Design review of a minibinder against a Hyphomicrobiales transposase family protein

Target sequence: MISRSKLARLSERNQHHGDQVSSVVPDPGRMIVERSDESNGVIIVSARAAVDRRSCPLCNRMSDRVHSRYVRKIADLPCAGTKVQLRLSARRFICEMTFCRRRIFVERFRELVVPERSRRTARLDTVVHHLGLALGGRPAAAFAKRLMIPVSNDTLIVSANFSAPSVFE

Starting binder, 84 residues: NERELVFEQLEQLEDDVDELAREASSRGMARGARVLRTLLSSIRDYRRANENADVDVDAVWSVFYDHYEEFMDLKEDYERVVRQ

The two are predicted to dock like this:
Amino acid sequence: MISRSKLARLSERNQHHGDQVSSVVPDPGRMIVERSDESNGVIIVSARAAVDRRSCPLCNRMSDRVHSRYVRKIADLPCAGTKVQLRLSARRFICEMTFCRRRIFVERFRELVVPERSRRTARLDTVVHHLGLALGGRPAAAFAKRLMIPVSNDTLIVSANFSAPSVFE
Amino acid sequence: NERELVFEQLEQLEDDVDELAREASSRGMARGARVLRTLLSSIRDYRRANENADVDVDAVWSVFYDHYEEFMDLKEDYERVVRQ
């Protein structure tokens, strides 16, 4: 039978393990790590934003009314030679302002993921970018594989050529 | 009604995309306006094909969110450029 003090120590170990993985998550003071596991050679970090509310992108009023949730799978920098995948619990909010035509808006993770639809963290994108510039597509892909960075040749070729201006410039 | 809500949100997204496309066009941003009009057509075609069909509402939400994210990325990029 496991005593209450043993349960507390087990909880501390799980929290300590989560804290180790939290040190590899960008901006950990704004994210809460809910769980970390290692499966099939990948560290899987489940996280969410620490804030309870987000601003409507149209009217800028805060909402804490959650319509629904979904999970985003985002590759991050490897930790100690092991691939890392973030699983972000993202929220969709209801804008309750009656004057605002936006009723549903989606939580964005601006500093963690740029652009928002990326399948990689901003810091991983930076590394992928530099590998593509330094080595070119195929050599960069081979090296990325040895570093446990999950990218394709096509991604590295595109990253090396990303000086293209905005469609609005 | 959740079905009514998601199709209403698709229609609102169309209006937002169209508005930004018109703004971009008025500033001479021809490529940006074209990209926005292509997005608009994609949203509009989907909504018109599906608003009276027997569809899985969760699938409609998924389509809405994909277009919403594309629009928001374009809008943020537009605003960044306009502020320069």
């Amino acid at each position: 039978m496991i005593s209450r003090s043993k349960l507390a120590r087990l909880s501390e170990r799980n929290q300590h393990h989560g804290d180790q993985v939290s040190s590899v998550v960008p901006d950990p003071g704004r994210m809460i790590v809910e769980r970390s596991d290692e499966s099939n050679g990948v560290i899987i970090v489940s996280a969410r934003a620490a804030v309870d509310r987000r601003s409507c992108p149209l009217c800028n009023r805060m909402s804490d009314r959650v319509h629904s949730r979904y999970v985003r799978k985002i590759a991050d920098l490897p930790c100690a030679g092991t691939k890392v995948q973030l699983r972000l619990s993202a929220r969709r909010f209801i804008c309750e302002m009656t004057f605002c035509r936006r009723r549903i808006f989606v939580e964005r993770f601006r500093e963690l993921v740029v652009p928002e639809r990326s399948r990689r963290t901003a810091r991983l994108d930076t590394v992928v970018h530099h590998l593509g510039l330094a080595l070119g597509g195929r050599p960069a892909a081979a090296f990325a594989k040895r570093l446990m960075i999950p990218v394709s040749n096509d991604t590295l070729i595109v990253s090396a050529n990303f000086s293209a201006p905005s469609v609005f410039e | 009604n959740e079905r009514e809500l998601v199709f209403e949100q698709l229609e609102q997204l169309e209006d937002d995309v169209d508005e930004l496309a018109r703004e971009a066009s008025s500033r001479g941003m021809a490529r940006g306006a074209r990209v926005l009009r292509t997005l608009l057509s994609s949203i509009r075609d989907y909504r018109r094909a599906n608003e009276n069909a027997d569809v899985d509402v969760d699938a409609v939400w998924s389509v809405f969110y994909d277009h919403y994210e594309e629009f928001m990325d374009l809008k943020e990029d537009y605003e960044r450029v306009v502020r320069q």

The target site combines an arginine-rich surface (R101, R102, R103, R108, R110), a patch of strand residues (H67, R92, I104, V106) and the C-terminal tail (S166 to E169). Binder helices 1 and 3 meet the arginines and strands, while all three helices gather around target F168. All structures and outcomes here are computed predictions, with no experimental check. Swaps are always in the binder and are made on the template, meaning the best design so far.

The first design is E19D/V81M. E19, in helix 1, forms a salt bridge with target R101, and V81, in helix 3, rests against target F168 and E169. It ranks lower than the starting binder, which stays the template. No reliable complex emerges, so either a shorter acid or crowding at the tail could be responsible.

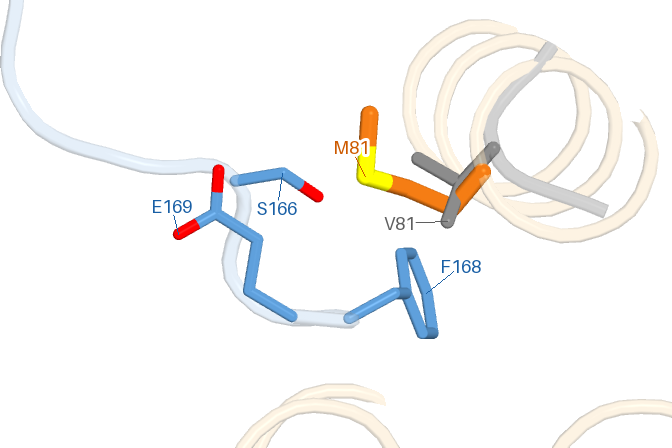
V81M beside target S166, F168 and E169, with the old side chain gray, the new one orange and target residues blue. Throughout, dashed lines are the polar contacts of just the one model drawn; some don't hold up in repeat predictions, and the text doesn't count them.

G32F/E76W replaces a helix 2 glycine that shares a backbone hydrogen bond with target V167, and a helix 3 glutamate paired with target R108 and R110. Predicted affinity falls, and the binder's placement becomes uncertain. Phenylalanine may obstruct the close backbone approach, while tryptophan cannot supply the lost charge.

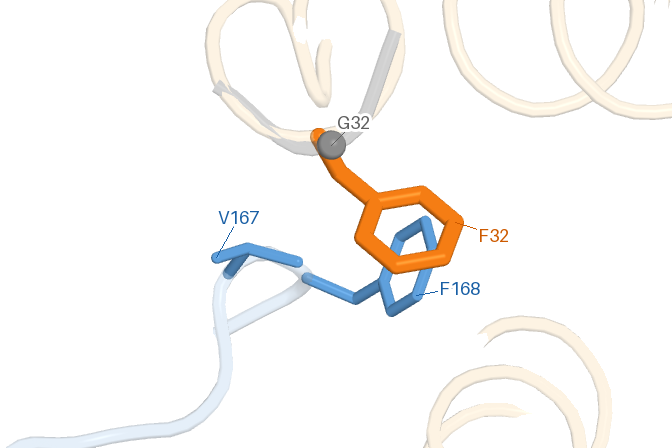
G32F overlaid on the template's pose, with target V167 and F168.

In D16E/Y68D/E76D, the outgoing D16 of helix 1 pairs with target R101 and R102. In helix 3, Y68 lies against target R102, F105 and V106, hydrogen bonding to the V106 backbone, and E76 pairs with target R108 and R110. This design ranks far higher and becomes the template. E16 reaches target L58 and R102, D68 forms a salt bridge with that same arginine, and D76 keeps its predecessor's partners. Binder Q12 and D15 gain polar contacts with target R101. Charge pairing probably suits this basic surface better than aromatic packing, though no swap is isolated.

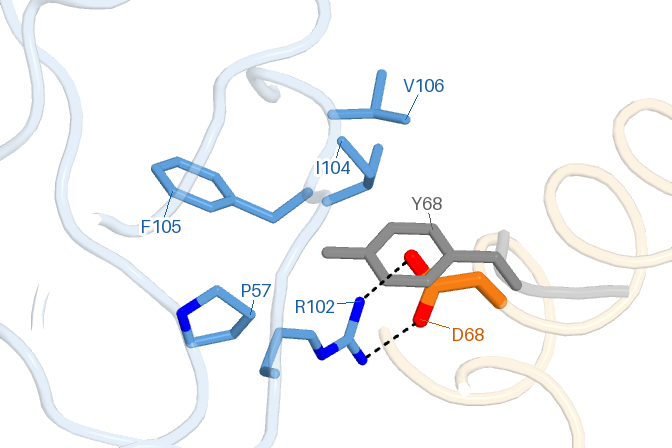
Y68D with target P57, R102, I104, F105 and V106.

Next is Q12D/L13Y/E69Q. In helix 1, Q12 hydrogen bonds to target R101 and L13 grazes target R102, while E69 in helix 3 touches target R117. The result is expected to be a much weaker binder. It has no dependable docked structure, so contacts cannot explain the loss, but an extra acid near an arginine evidently guarantees nothing.

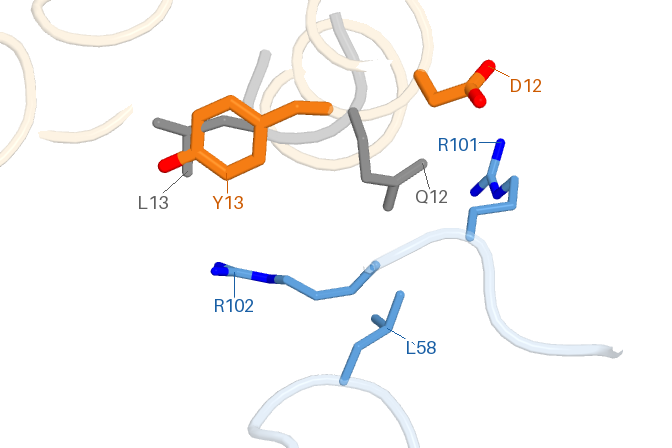
Q12D and L13Y on the template's pose, near target L58, R101 and R102.

S62G/Y65F alters helix 3, where S62 has no lasting target contact and Y65 sits against target R92, I104 and V106. Predicted affinity is about unchanged, and the template stays. F65 keeps the same partners, suggesting that the hydroxyl is dispensable, although binder E69 and D73 lose contacts with the target's P115 to R117 loop.

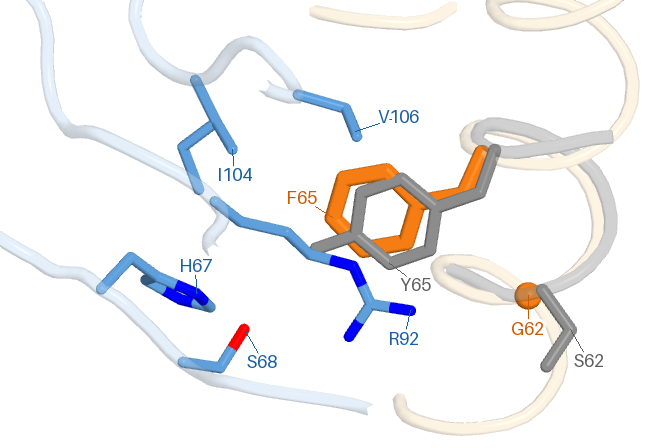
Y65F and S62G with target H67, S68, R92, I104 and V106.

R31Y/G32K/L74M changes residues along the target's tail. R31, in helix 2, touches target V167 and hydrogen bonds to the S166 and E169 backbones. G32 bonds to the target V167 backbone, and L74 in helix 3 meets target F168. Predicted affinity decreases sharply. The binder shifts: Y31 only brushes target F168, K32 lies against target E169, M74 disengages, and helix 1 loses polar contacts with target R101. Disturbing the tail contacts appears to unsettle distant parts of the interface.

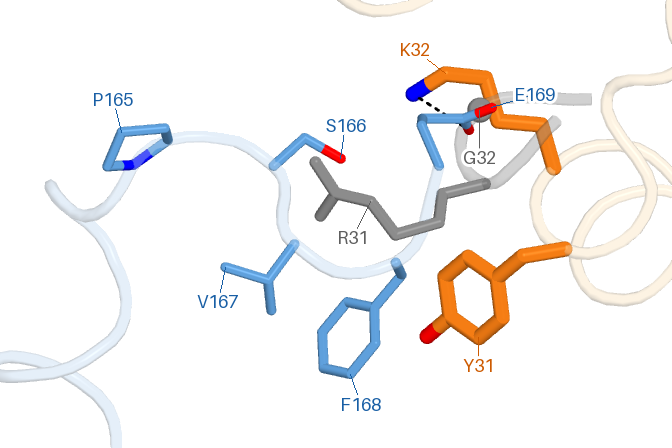
R31Y and G32K beside target P165 through E169.

With L36F/D76A, the swaps fall on a helix 2 leucine touching target F168 and the aspartate paired with target R108 and R110. The design ranks far lower. F36 still meets target F168, but binder A24 and L74 no longer do, and A76 has no stable partner. Lost salt bridges and a crowded pocket are both plausible causes.

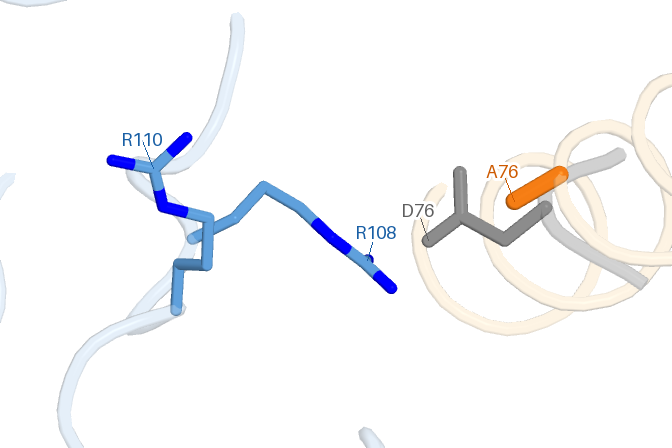
D76A with target R108 and R110.

N1D/S26A/Y65F changes the N-terminal residue and a helix 1 serine, neither in steady contact with the target, plus the tyrosine on target R92, I104 and V106. It ranks about level with the template and is not carried forward. F65 touches target H67, R92 and I104, while binder E69 and E70 gain salt bridges to target R72 and R117, respectively. With other contacts lost nearby, these seem to bring no net benefit.

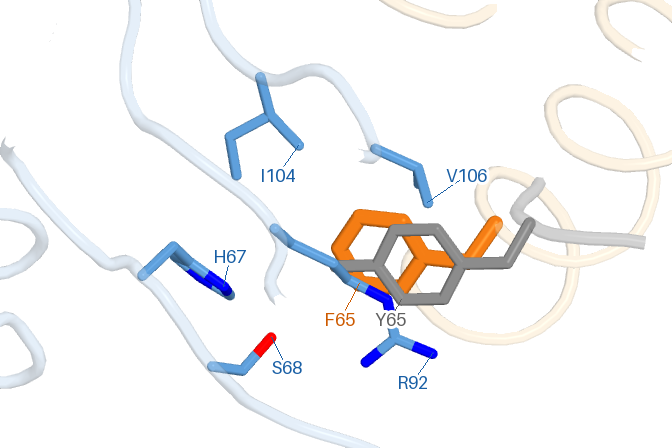
Y65F among target H67, S68, R92, I104 and V106.

In L5A/D77L, the original L5 of helix 1 leans on target R103, and D77 of helix 3 hydrogen bonds to target S166 and touches F168. Together the swaps are expected to reduce affinity greatly, and no trustworthy arrangement is found. Alanine offers less packing surface and a leucine side chain cannot hydrogen bond, so either could contribute.

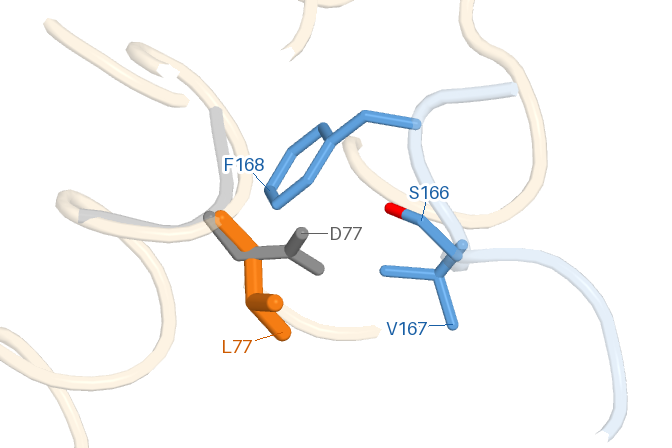
D77L superimposed on the template's pose, with target S166, V167 and F168.

Y65E/K75V exchanges the ring on target R92, I104 and V106, along with a helix 3 lysine that hydrogen bonds to the target P57 backbone. Predicted affinity falls steeply, leaving the binding mode unresolved. Glutamate is probably a poor match for those nonpolar strand residues, and valine cannot replace the lysine's bond.

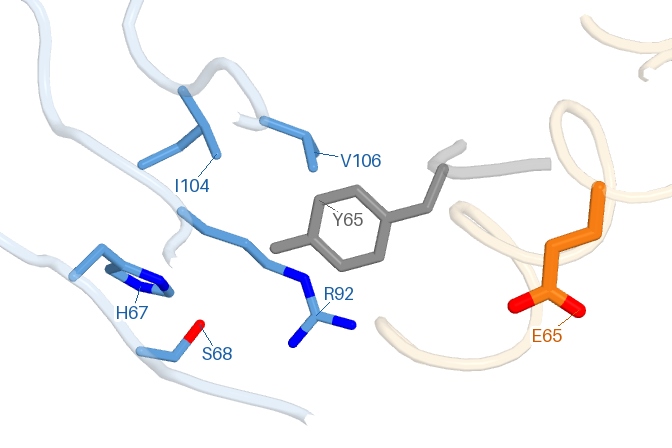
Y65E on the template's pose, with target H67, R92, I104 and V106.

G32L/D68W/M72A involves the glycine bonded to target V167, the aspartate paired with target R102, and a helix 3 methionine lying against target P57 and R108. A much weaker binder is expected, with no convincing placement. Added bulk at the tail, a lost charge pair and reduced packing may each play a part.

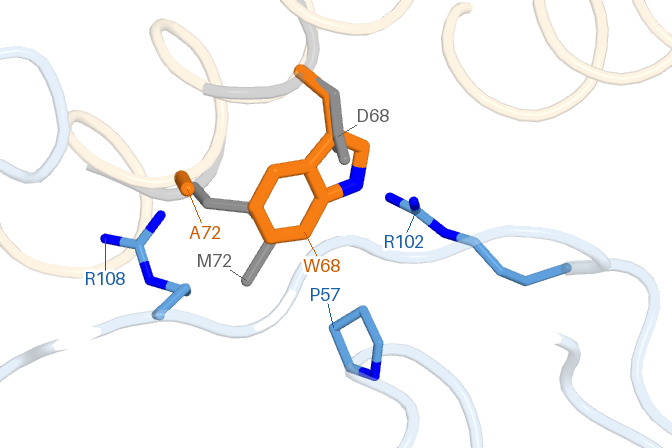
D68W and M72A overlaid on the template's pose, with target P57, R102 and R108.

Y65F/E70R replaces the tyrosine on target R92, I104 and V106 and a helix 3 glutamate touching target R117. Predicted affinity rises, and this becomes the template. F65 stays on target R92 and I104, while R70 makes no persistent contact. Binder E69 leaves target R117 to hydrogen bond with target Y70, and D76 adds packing against target R110. Since earlier designs containing Y65F were neutral, E70R may help indirectly through its neighbors, but it is not tested alone.

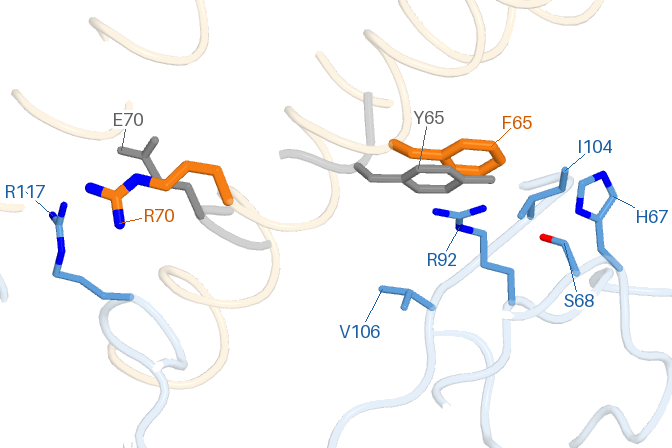
Y65F and E70R with target R92, I104, V106 and R117.

D68Y/D76E restores two starting residues, where D68 pairs with target R102 and D76 pairs with target R108 and R110 while touching P115. The design ranks far below the new template. Y68 regains its old packing and backbone bond at the cost of the salt bridge, and E76 stays paired with target R108 but merely touches R110. This supports the inference that short acids fit one or both positions better.

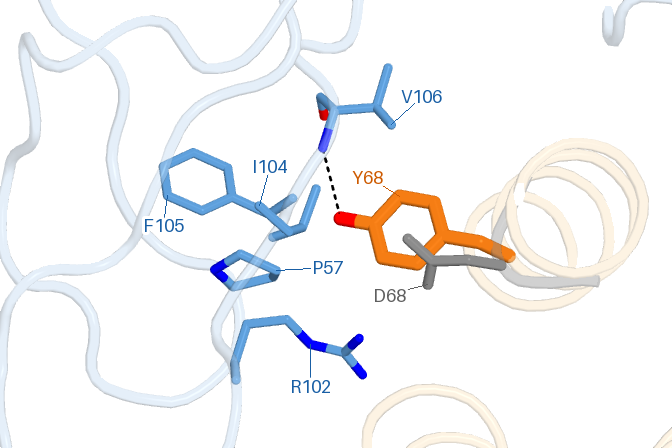
D68Y with target P57, R102, I104, F105 and V106.

F71Q/L74V/D77E lies within helix 3. F71 skims target R102, L74 meets target F168, and D77 hydrogen bonds to target S166 while touching F168 and the like-charged E116. Predicted affinity decreases greatly, and the complex cannot be modelled with confidence. The first two swaps may weaken hydrophobic packing, and a longer acid may miss the serine.

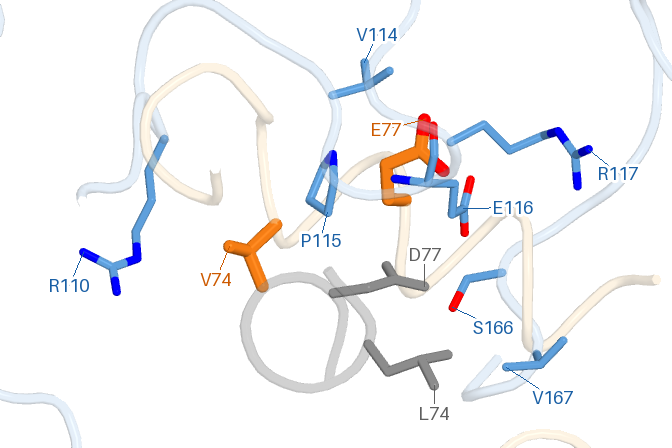
D77E and L74V on the template's pose, near target R110, P115, E116, S166 and V167.

In E16D/L36V/V81L, the template's E16 contacts target L58 and R102, L36 touches target F168, and V81 touches target F168 and E169. These swaps are expected to reduce affinity substantially, so the template stands. V36 and L81 keep the same partners, but D16 gives up both of its own to pair with target R101, and binder E69 loses packing against target Y70. The shorter reach at 16 is a likely cause, though a poorer fit around the tail remains possible.

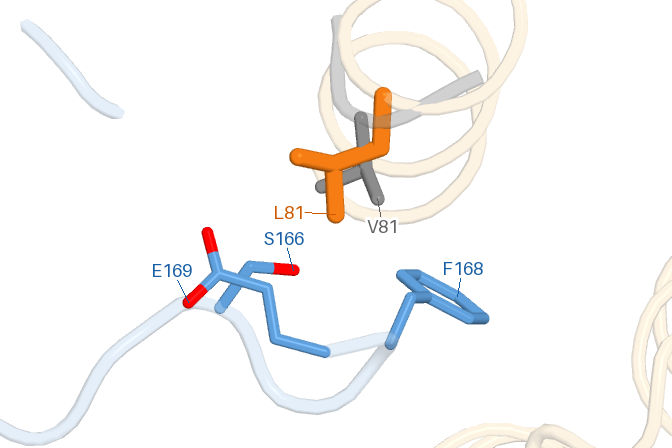
V81L with target S166, F168 and E169, the template laid onto the new pose.

The best design overall carries D16E/Y65F/Y68D/E70R/E76D. It ranks far higher than the starting binder, and its interface is predicted with confidence.

Final sequence: NERELVFEQLEQLEDEVDELAREASSRGMARGARVLRTLLSSIRDYRRANENADVDVDAVWSVFFDHDERFMDLKDDYERVVRQ

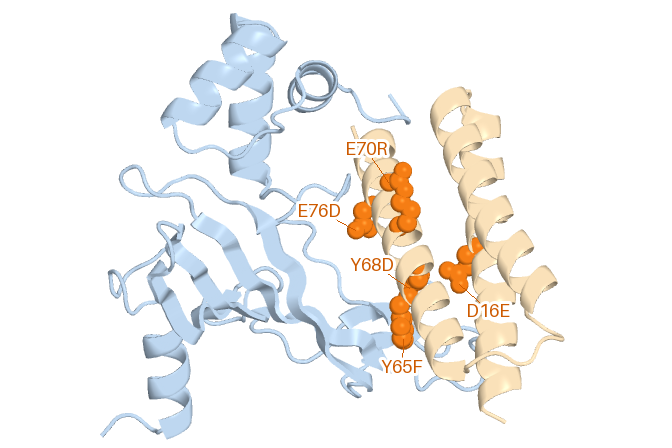
The whole final complex, with the target pale blue, the binder pale orange and side chains that differ from the start as orange spheres.

The predictions favor a binder that meets the target's arginines with acids of suitable length: glutamate at 16 and aspartate at 68 for target R102, and aspartates at 73 and 76 for the R108 and R110 patch. Binder L5, Q9, Q12 and M72 add packing and hydrogen bonds around them. Over the target's strands they favor aromatic rings, with W61 and either phenylalanine or tyrosine at 65. Arginine at 70 is compatible, though it has no direct partner.

At the tail, they favor glycine at 32 for the backbone bond to target V167, R31 beside it, aspartate at 77 for target S166, and a pocket of binder A24, M29, L36, L74, Y78 and V81 around target F168. They disfavor bulk at 32, resized pocket residues, an acid at 65, aromatics at 68 and loss of the acid at 76. Because every design combines swaps, each of these single-position preferences remains an inference.